# Swapping side chains on a nanobody against an ATP-grasp protein

The target is an ATP-dependent carboxylate-amine ligase domain protein (ATP-grasp) from Terriglobia.

Target sequence: MTILCIASYEKGHEFLRESKRQGSTVVLLTSLSLRDKAQWPLESIDEVFYMPDDHHHWDLPQTLNAVSYLARTRDFERIVPLDDFDVEVAAALREHLRVPGMGETTARRCASTCACREWARPRPTTFATSWPCG

Starting nanobody, numbered sequentially along the chain: QVQLVESGGGLVQAGGTLKLSCAASGSIDHINDEAWYRQAPGKQRELVASILFFGIPEYADSVKGRFTISKDNAENTLYLRMNSLKPEDTAVYYCKAYTSSGGKFEEYWGQGTQVTVSS

Structure prediction before any mutation:
Amino acid sequence: MTILCIASYEKGHEFLRESKRQGSTVVLLTSLSLRDKAQWPLESIDEVFYMPDDHHHWDLPQTLNAVSYLARTRDFERIVPLDDFDVEVAAALREHLRVPGMGETTARRCASTCACREWARPRPTTFATSWPCG
Amino acid sequence: QVQLVESGGGLVQAGGTLKLSCAASGSIDHINDEAWYRQAPGKQRELVASILFFGIPEYADSVKGRFTISKDNAENTLYLRMNSLKPEDTAVYYCKAYTSSGGKFEEYWGQGTQVTVSS
């Protein structure tokens, strides 16, 4: 399973580690401004891509284009926000690419309460309740 | 690992055209971005143009409308077409590539090619 992880800020290291442990292919999309600062768990990340940002803000049309480009050769079965700031971007990406997953409102509640459940998708691995609450 | 080799520089009259090439060799699987930089004598190296992995180019204000960055993925070659050259475009031009594979992120630079624009 290939998971696209969205992280405009440096968050979600444990989610990345757990996803890799469960045998997923882990693709990280993060802010270019973090390139020289972040301490990502590189052993848990199969590919990393950097979005140009203005203080961690990404242009949404540009982000849709970037991820659409990546999706030409990759099957993103999941698109997961690693921080509260990424929840709406991840939802927009799921809608744009027609990837099943939590809607924006449901993902917002999940991030706030860490009481998440994926629905409308084939069952995830044995620890579905641990994400996307990264 | 990865080598970047620039070519296509030279002497040209003002108003002329040059096309720079940057051929990449070695193990380049995933490129996040590529760019052309230049350094004039006595000045700091400056960004001229860049192109992201999804094909969007960006340009320095001083070259907008005159220069075009492009990539040939089949030949793994980055180009810079320079039209309407001015004496102030005289510099050593450097190719740069950021690559990431297996979570490793590395920056590679070429050795540069001289562009001289006579008035």
């Amino acid at each position: 399973m290939t998971i696209l992880c969205i992280a405009s800020y440096e968050k979600g290291h444990e989610f990345l580690r757990e996803s890799k442990r469960q045998g997923s292919t882990v693709v990280l999309l993060t802010s270019l401004s973090l390139r020289d600062k972040a301490q990502w768990p590189l052993e848990s990340i199969d590919e990393v891509f950097y979005m140009p940002d203005d203080h961690h803000h990404w242009d949404l049309p540009q982000t849709l284009n970037a991820v659409s480009y990546l999706a030409r050769t990759r099957d993103f079965e999941r698109i997961v926000p690693l921080d509260d700031f990424d929840v709406e971007v991840a939802a927009a990406l799921r809608e744009h690419l027609r990837v099943p997953g939590m809607g924006e409102t449901t993902a917002r509640r999940c991030a706030s309460t860490c009481a998440c459940r994926e629905w409308a998708r084939p069952r995830p691995t044995t620890f579905a309740t641990s994400w996307p609450c990264g | 690992q990865v080598q970047l080799v620039e070519s296509g520089g030279g002497l040209v009259q003002a108003g002329g055209t040059l096309k720079l090439s940057c051929a990449a060799s070695g193990s380049i699987d995933h490129i996040n971005d590529e760019a052309w930089y230049r350094q004039a004598p006595g000045k700091q190296r400056e960004l001229v143009a860049s192109i992201l992995f999804f094909g969007i180019p960006e340009y320095a204000d001083s070259v907008k409308g005159r220069f075009t960055i492009s990539k040939d993925n089949a030949e793994n070659t980055l180009y810079l077409r320079m039209n309407s050259l001015k004496p102030e475009d005289t510099a050593v031009y450097y190719c740069k590539a950021y690559t990431s594979s297996g979570g490793k992120f590395e920056e590679y630079w070429g050795q540069g090619t001289q562009v001289t624009v006579s008035s």

All structures and binding outcomes here are computed predictions, and none has been measured.

## CDR3 and its neighbours

How do S100F and G103R together affect the binder's recognition of the target? In CDR3, S100 has no lasting contact, and G103 only grazes the target's L42 and D46.

Prediction: recognition improves, and this variant becomes the incumbent. F100 lies against target L42 and the stretch from I45 to V48. R103 meets L42 and E43 and hydrogen-bonds to the E43 backbone, despite the like charge of target K20 nearby. The binder's F105 also reaches L42. The larger side chains probably cover unused surface, though neither earns individual credit.

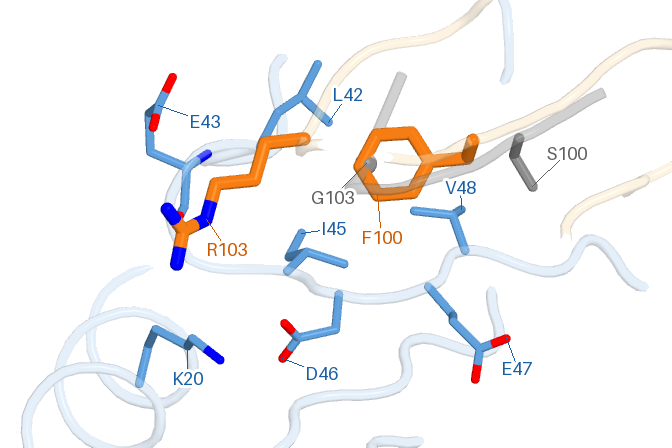
G103R and S100F beside target K20, L42, E43 and I45 to V48, with old side chains gray, new ones orange and target residues blue. Throughout, dashed lines are the polar contacts of just the one model drawn; only those that persist from model to model count as bonds in the text.

What is the verdict on F100H with R103A? These replace the ring covering target L42 and I45 to V48, and the arginine bonded to the E43 backbone.

Prediction: strongly detrimental. No reliable bound arrangement emerges, so there are no new contacts to inspect. A more polar ring and a much shorter side chain may together give up too much of this patch.

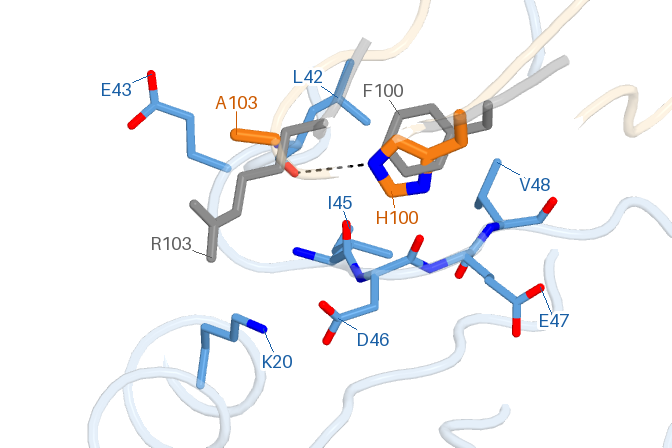
F100H and R103A with target K20, L42, E43 and I45 to V48.

Are I56G, Y98F and F105M expected to enhance or reduce affinity? In the incumbent, I56 rests on target Q62, Y98 on R35, and F105 on L42 and V48.

Prediction: expected to reduce it sharply. The variant has no convincing placement on the target. Glycine could loosen CDR2 while methionine changes the fit of CDR3, but the three swaps cannot be separated.

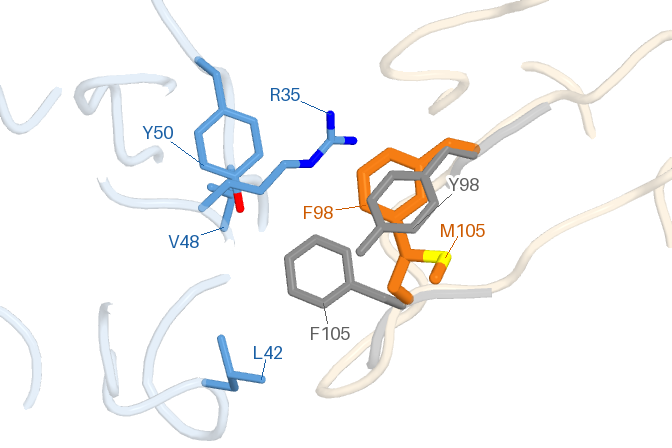
F105M and Y98F laid onto the earlier design's pose, with target R35, L42, V48 and Y50.

## The rim and the R35 contact

Does E58V help, hurt or make no difference? The binder's E58, in CDR2, has no regular partner on the target.

Prediction: it helps, and V58 joins the incumbent. Valine finds no regular partner either, so contacts do not explain the gain. Removing a charge or favouring an extended backbone might contribute.

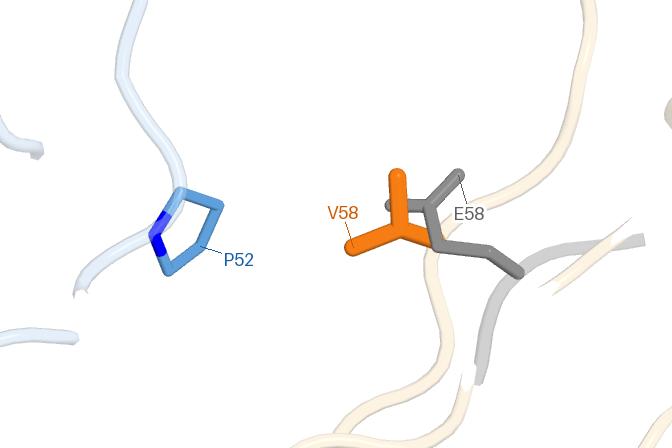
E58V with target P52.

Is binding tighter, looser or the same with Y98F alone? The binder's Y98 leans against target R35.

Prediction: about the same, so the incumbent stays. F98 keeps the R35 contact and also touches target Y50. The ring can apparently lie against the arginine without needing its hydroxyl.

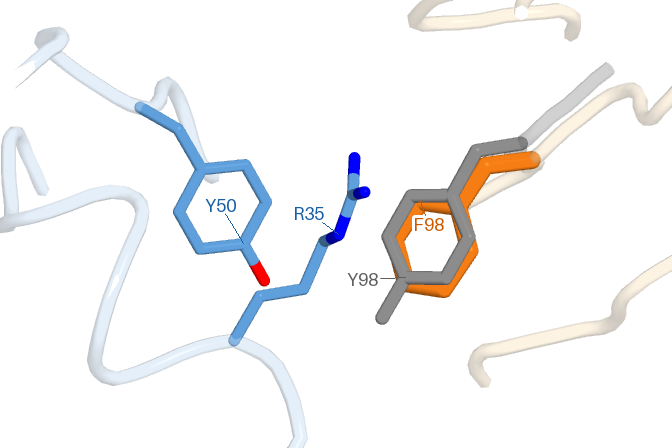
Y98F with target R35 and Y50.

What does D29S do to recognition? The binder's D29 sits in CDR1 without engaging the target.

Prediction: recognition looks essentially unchanged, and the swap is not kept. Serine also stays out of contact, which suggests that the charge here matters little to the interface.

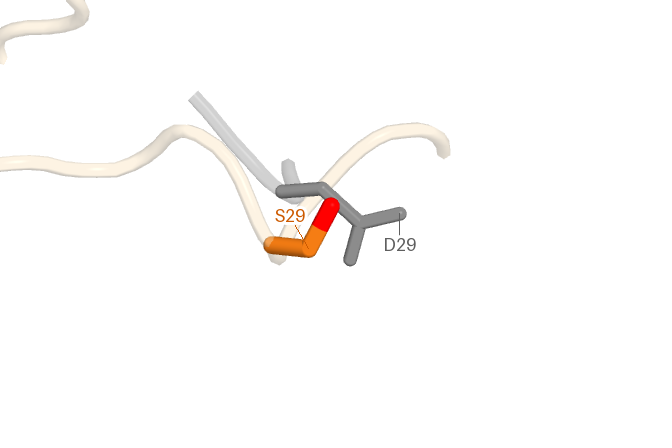
D29S, with no target residue close enough to draw.

## CDR2 and CDR1 along the strand and helix

What is the verdict on F53M plus F54V? These CDR2 rings span a largely hydrophobic surface where a target strand meets a helix. F53 touches L29, F49, Y50, A66, Y69 and L70, while F54 touches M51, P52, Q62, A66 and Y69.

Prediction: neutral, and the phenylalanines stay. M53 retains only target F49, and V54 meets A66 and L70. The binder's I56 now contacts M51, P52 and Q62, while its F105 loses Y50. Both replacements remain hydrophobic, and I56 may compensate by covering surface that F54 vacates.

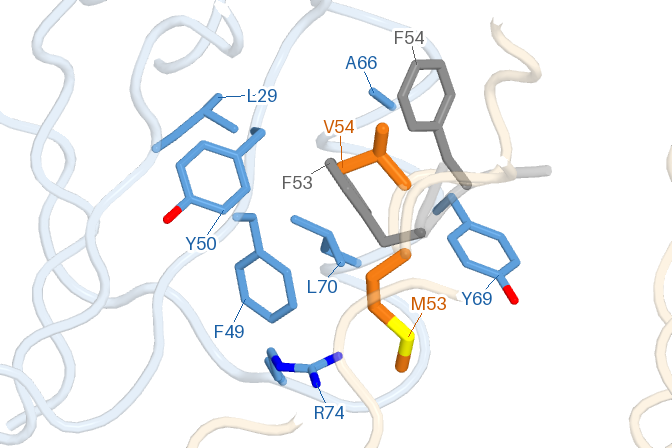
F54V and F53M with target L29, F49, Y50, A66, Y69, L70 and R74.

Should N32Y enhance or reduce affinity? The binder's N32, in CDR1, hydrogen-bonds to the backbone of target V48.

Prediction: expected to reduce it, so N32 stays. Y32 rests against target Y50, and the backbone bond disappears. Elsewhere, binder V58 reaches P52 and binder Y98 hydrogen-bonds to R35, yet the variant still falls behind. A compact amide probably fits beside this strand better than a bulky ring.

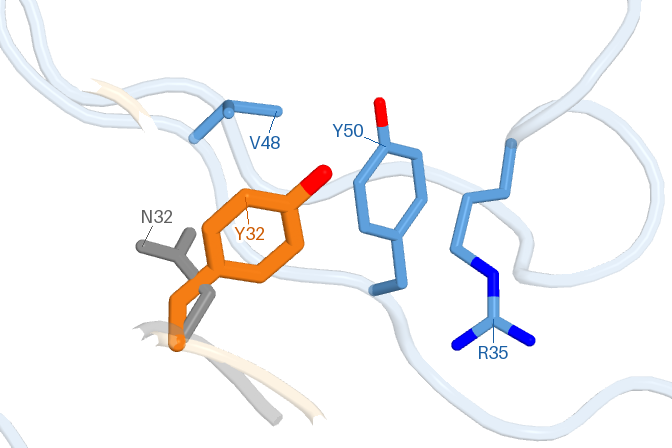
N32Y with target R35, V48 and Y50.

Does the combination I56L, P57K and Y98F help, hurt or make no difference? Here I56 only brushes target Q62, P57 has no lasting contact, and Y98 lies against R35.

Prediction: it helps, and all three swaps enter the incumbent. L56 lightly touches target P52 and Q62, K57 stays out of contact, and F98 meets R35 and Y50. Since Y98F alone is neutral, the gain may come from the CDR2 pair or from the combination. These small contact changes leave the cause unclear.

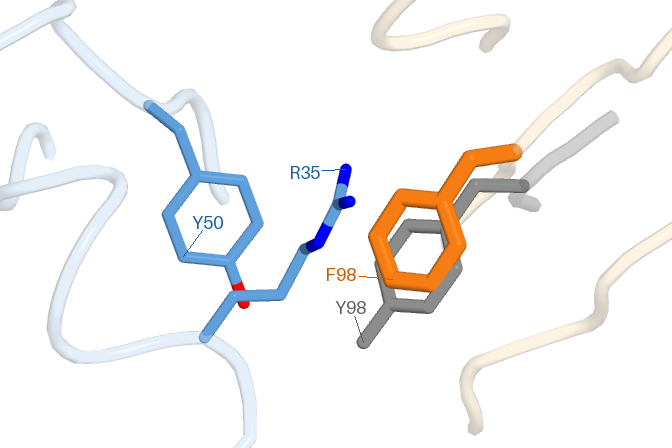
Y98F with target R35 and Y50.

## Around L42 and across the aromatic contacts

Is binding tighter, looser or the same with R103N? The binder's R103 now forms a salt bridge with target D46, touches E43 and bonds to its backbone, while remaining near the positive K20.

Prediction: about the same, and R103 stays. N103 still touches target E43 and hydrogen-bonds to the backbone of L42 and I45. Those bonds, along with relief from K20 repulsion, may offset the lost salt bridge.

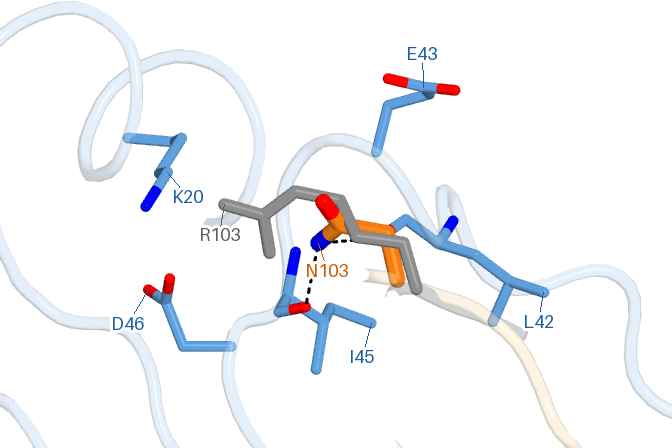
R103N with target K20, L42, E43, I45 and D46.

How do N32Y and F54L together affect recognition? The binder's N32 bonds to the target V48 backbone and touches F49 and Y50. Its F54 covers M51, P52, A66 and Y69.

Prediction: recognition suffers badly, and the complex cannot be modelled with confidence. N32Y is already unfavourable alone, and losing the ring at 54 may compound that. Leucine's own effect is unknown, especially as valine is tolerated there alongside M53.

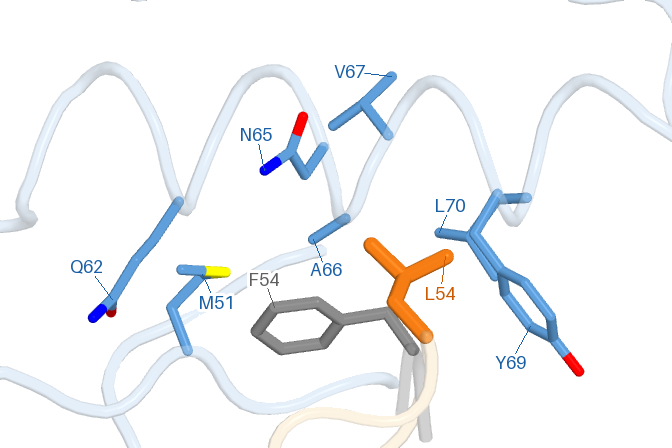
F54L laid onto the earlier design's pose, with target M51, Q62, N65, A66, V67, Y69 and L70.

What is the verdict on F54R with F105Y? The binder's F54 sits against target M51, P52, A66 and Y69, and its F105 against L42, V48 and Y50.

Prediction: strongly detrimental, with no dependable binding geometry. Arginine would bring a charge onto a hydrophobic surface, a plausible cause. The added hydroxyl at 105 could also contribute.

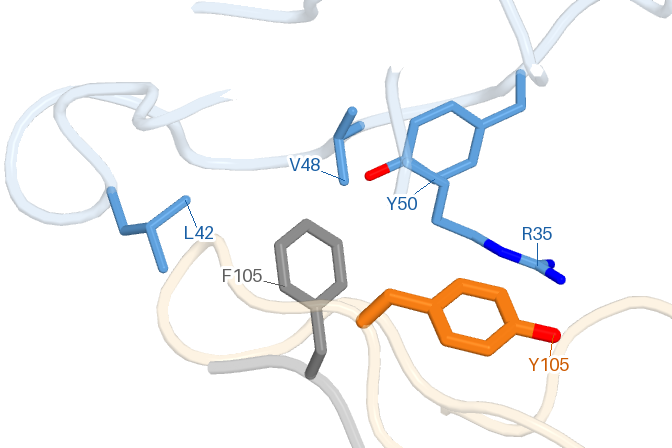
F105Y laid onto the earlier design's pose, with target R35, L42, V48 and Y50.

## CDR3 and the strand edge

Is G102N expected to enhance or reduce affinity? The binder's G102 lies in CDR3 with no consistent target contact.

Prediction: expected to enhance it, and N102 is carried forward. The asparagine has no consistent contact in this variant either. Replacing glycine may restrain the loop, but the contacts offer no explanation.

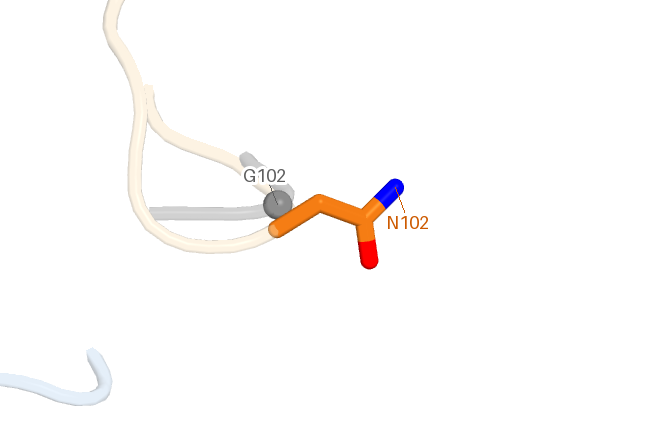
G102N, with no target residue close enough to draw.

Do D33N, F53H and F100Y together help, hurt or make no difference? The binder's D33 forms a salt bridge with target R35. F53 covers L29, F49, A66, Y69 and L70, and F100 covers L42 and I45 to V48.

Prediction: they hurt a great deal, and the incumbent stays. N33 only skims target R35 and Y50, and H53 keeps just F49. Y100 preserves the old contacts and adds backbone hydrogen bonds to L42 and I45. Binder L56 and V58 reach P52 as F54 loses it, and R103 loses a bond to the I45 backbone.

The broken salt bridge and the polar ring at 53 are the likelier culprits, though neither is isolated. M53 sheds similar contacts in a neutral variant, so lost coverage alone seems insufficient.

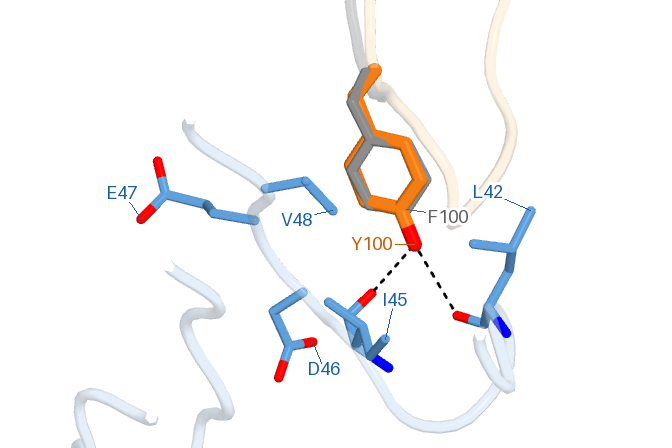
F100Y with target L42 and I45 to V48.

Is binding tighter, looser or the same with F100K and F105H? The binder's F100 lies across target L42 and I45 to V48, while F105 touches L42, V48 and Y50.

Prediction: tighter, and this variant becomes the incumbent. The binder shifts on the target. K100 rests against E47 and forms a backbone-to-backbone hydrogen bond with V48, despite the positive R74 nearby. H105 has no lasting contact.

Binder N32 trades its V48 bond for contact with F49, and framework Y37 touches and hydrogen-bonds to target D36. Binder F98 loses Y50, and K96 no longer sits near the like-charged R35. The gain probably reflects this whole rearrangement, and neither swap can claim it alone.

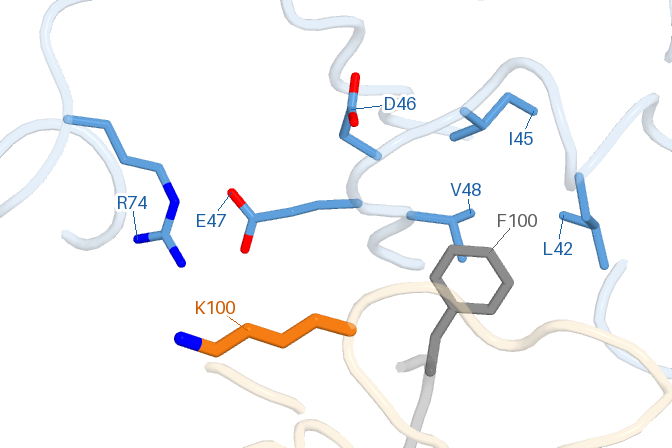
F100K with target L42, I45 to V48 and R74.

## What this target wants

The best design overall carries I56L, P57K, E58V, Y98F, S100K, G102N, G103R and F105H. It is predicted to bind far better than the starting nanobody, with a confidently modelled interface.

Final sequence: QVQLVESGGGLVQAGGTLKLSCAASGSIDHINDEAWYRQAPGKQRELVASILFFGLKVYADSVKGRFTISKDNAENTLYLRMNSLKPEDTAVYYCKAFTKSNRKHEEYWGQGTQVTVSS

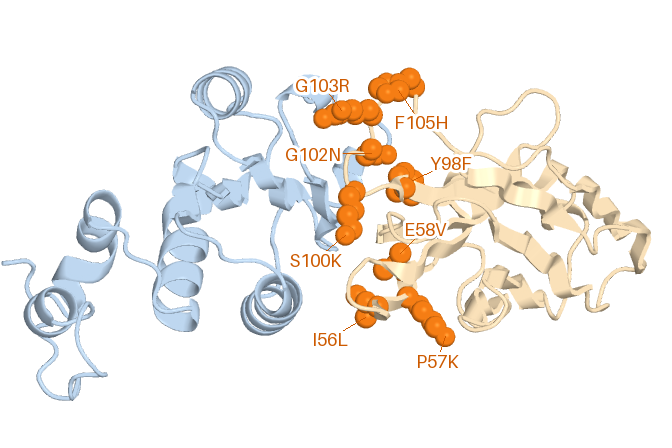
The whole final complex, with the target pale blue, the binder pale orange and side chains that differ from the start as orange spheres.

The predictions favour hydrophobic side chains at binder positions 53 and 54, covering the target's F49 to P52 stretch and the helix bearing A66, Y69 and L70. Phenylalanines serve well, supported by L52 and L56 against target P52, although a methionine and valine pair is tolerated.

Around target R35, the favoured design offers a salt bridge from D33, a hydrogen bond from S50 and a ring at 98, where tyrosine and phenylalanine perform similarly. Framework Y37 bonds to neighbouring target D36, and the compact N32 fits against F49.

CDR3 has more than one workable arrangement. Phenylalanines at 100 and 105 suit the earlier pose, but the predictions prefer K100 with H105, where the backbone at 100 pairs with target V48. In that pose N102 hydrogen-bonds to target Y50 and R103 touches L42. Position 103 also accepts asparagine in the earlier pose.

The clearest single swap to avoid is tyrosine at 32. The predictions also disfavour combinations that put polar or charged side chains at 53 or 54, remove the charge at 33, pair H100 with A103, or include G56 with M105, though individual blame remains uncertain. The predicted gains from V58 and N102 first appear without steady target contact, so positions beside the interface deserve attention too.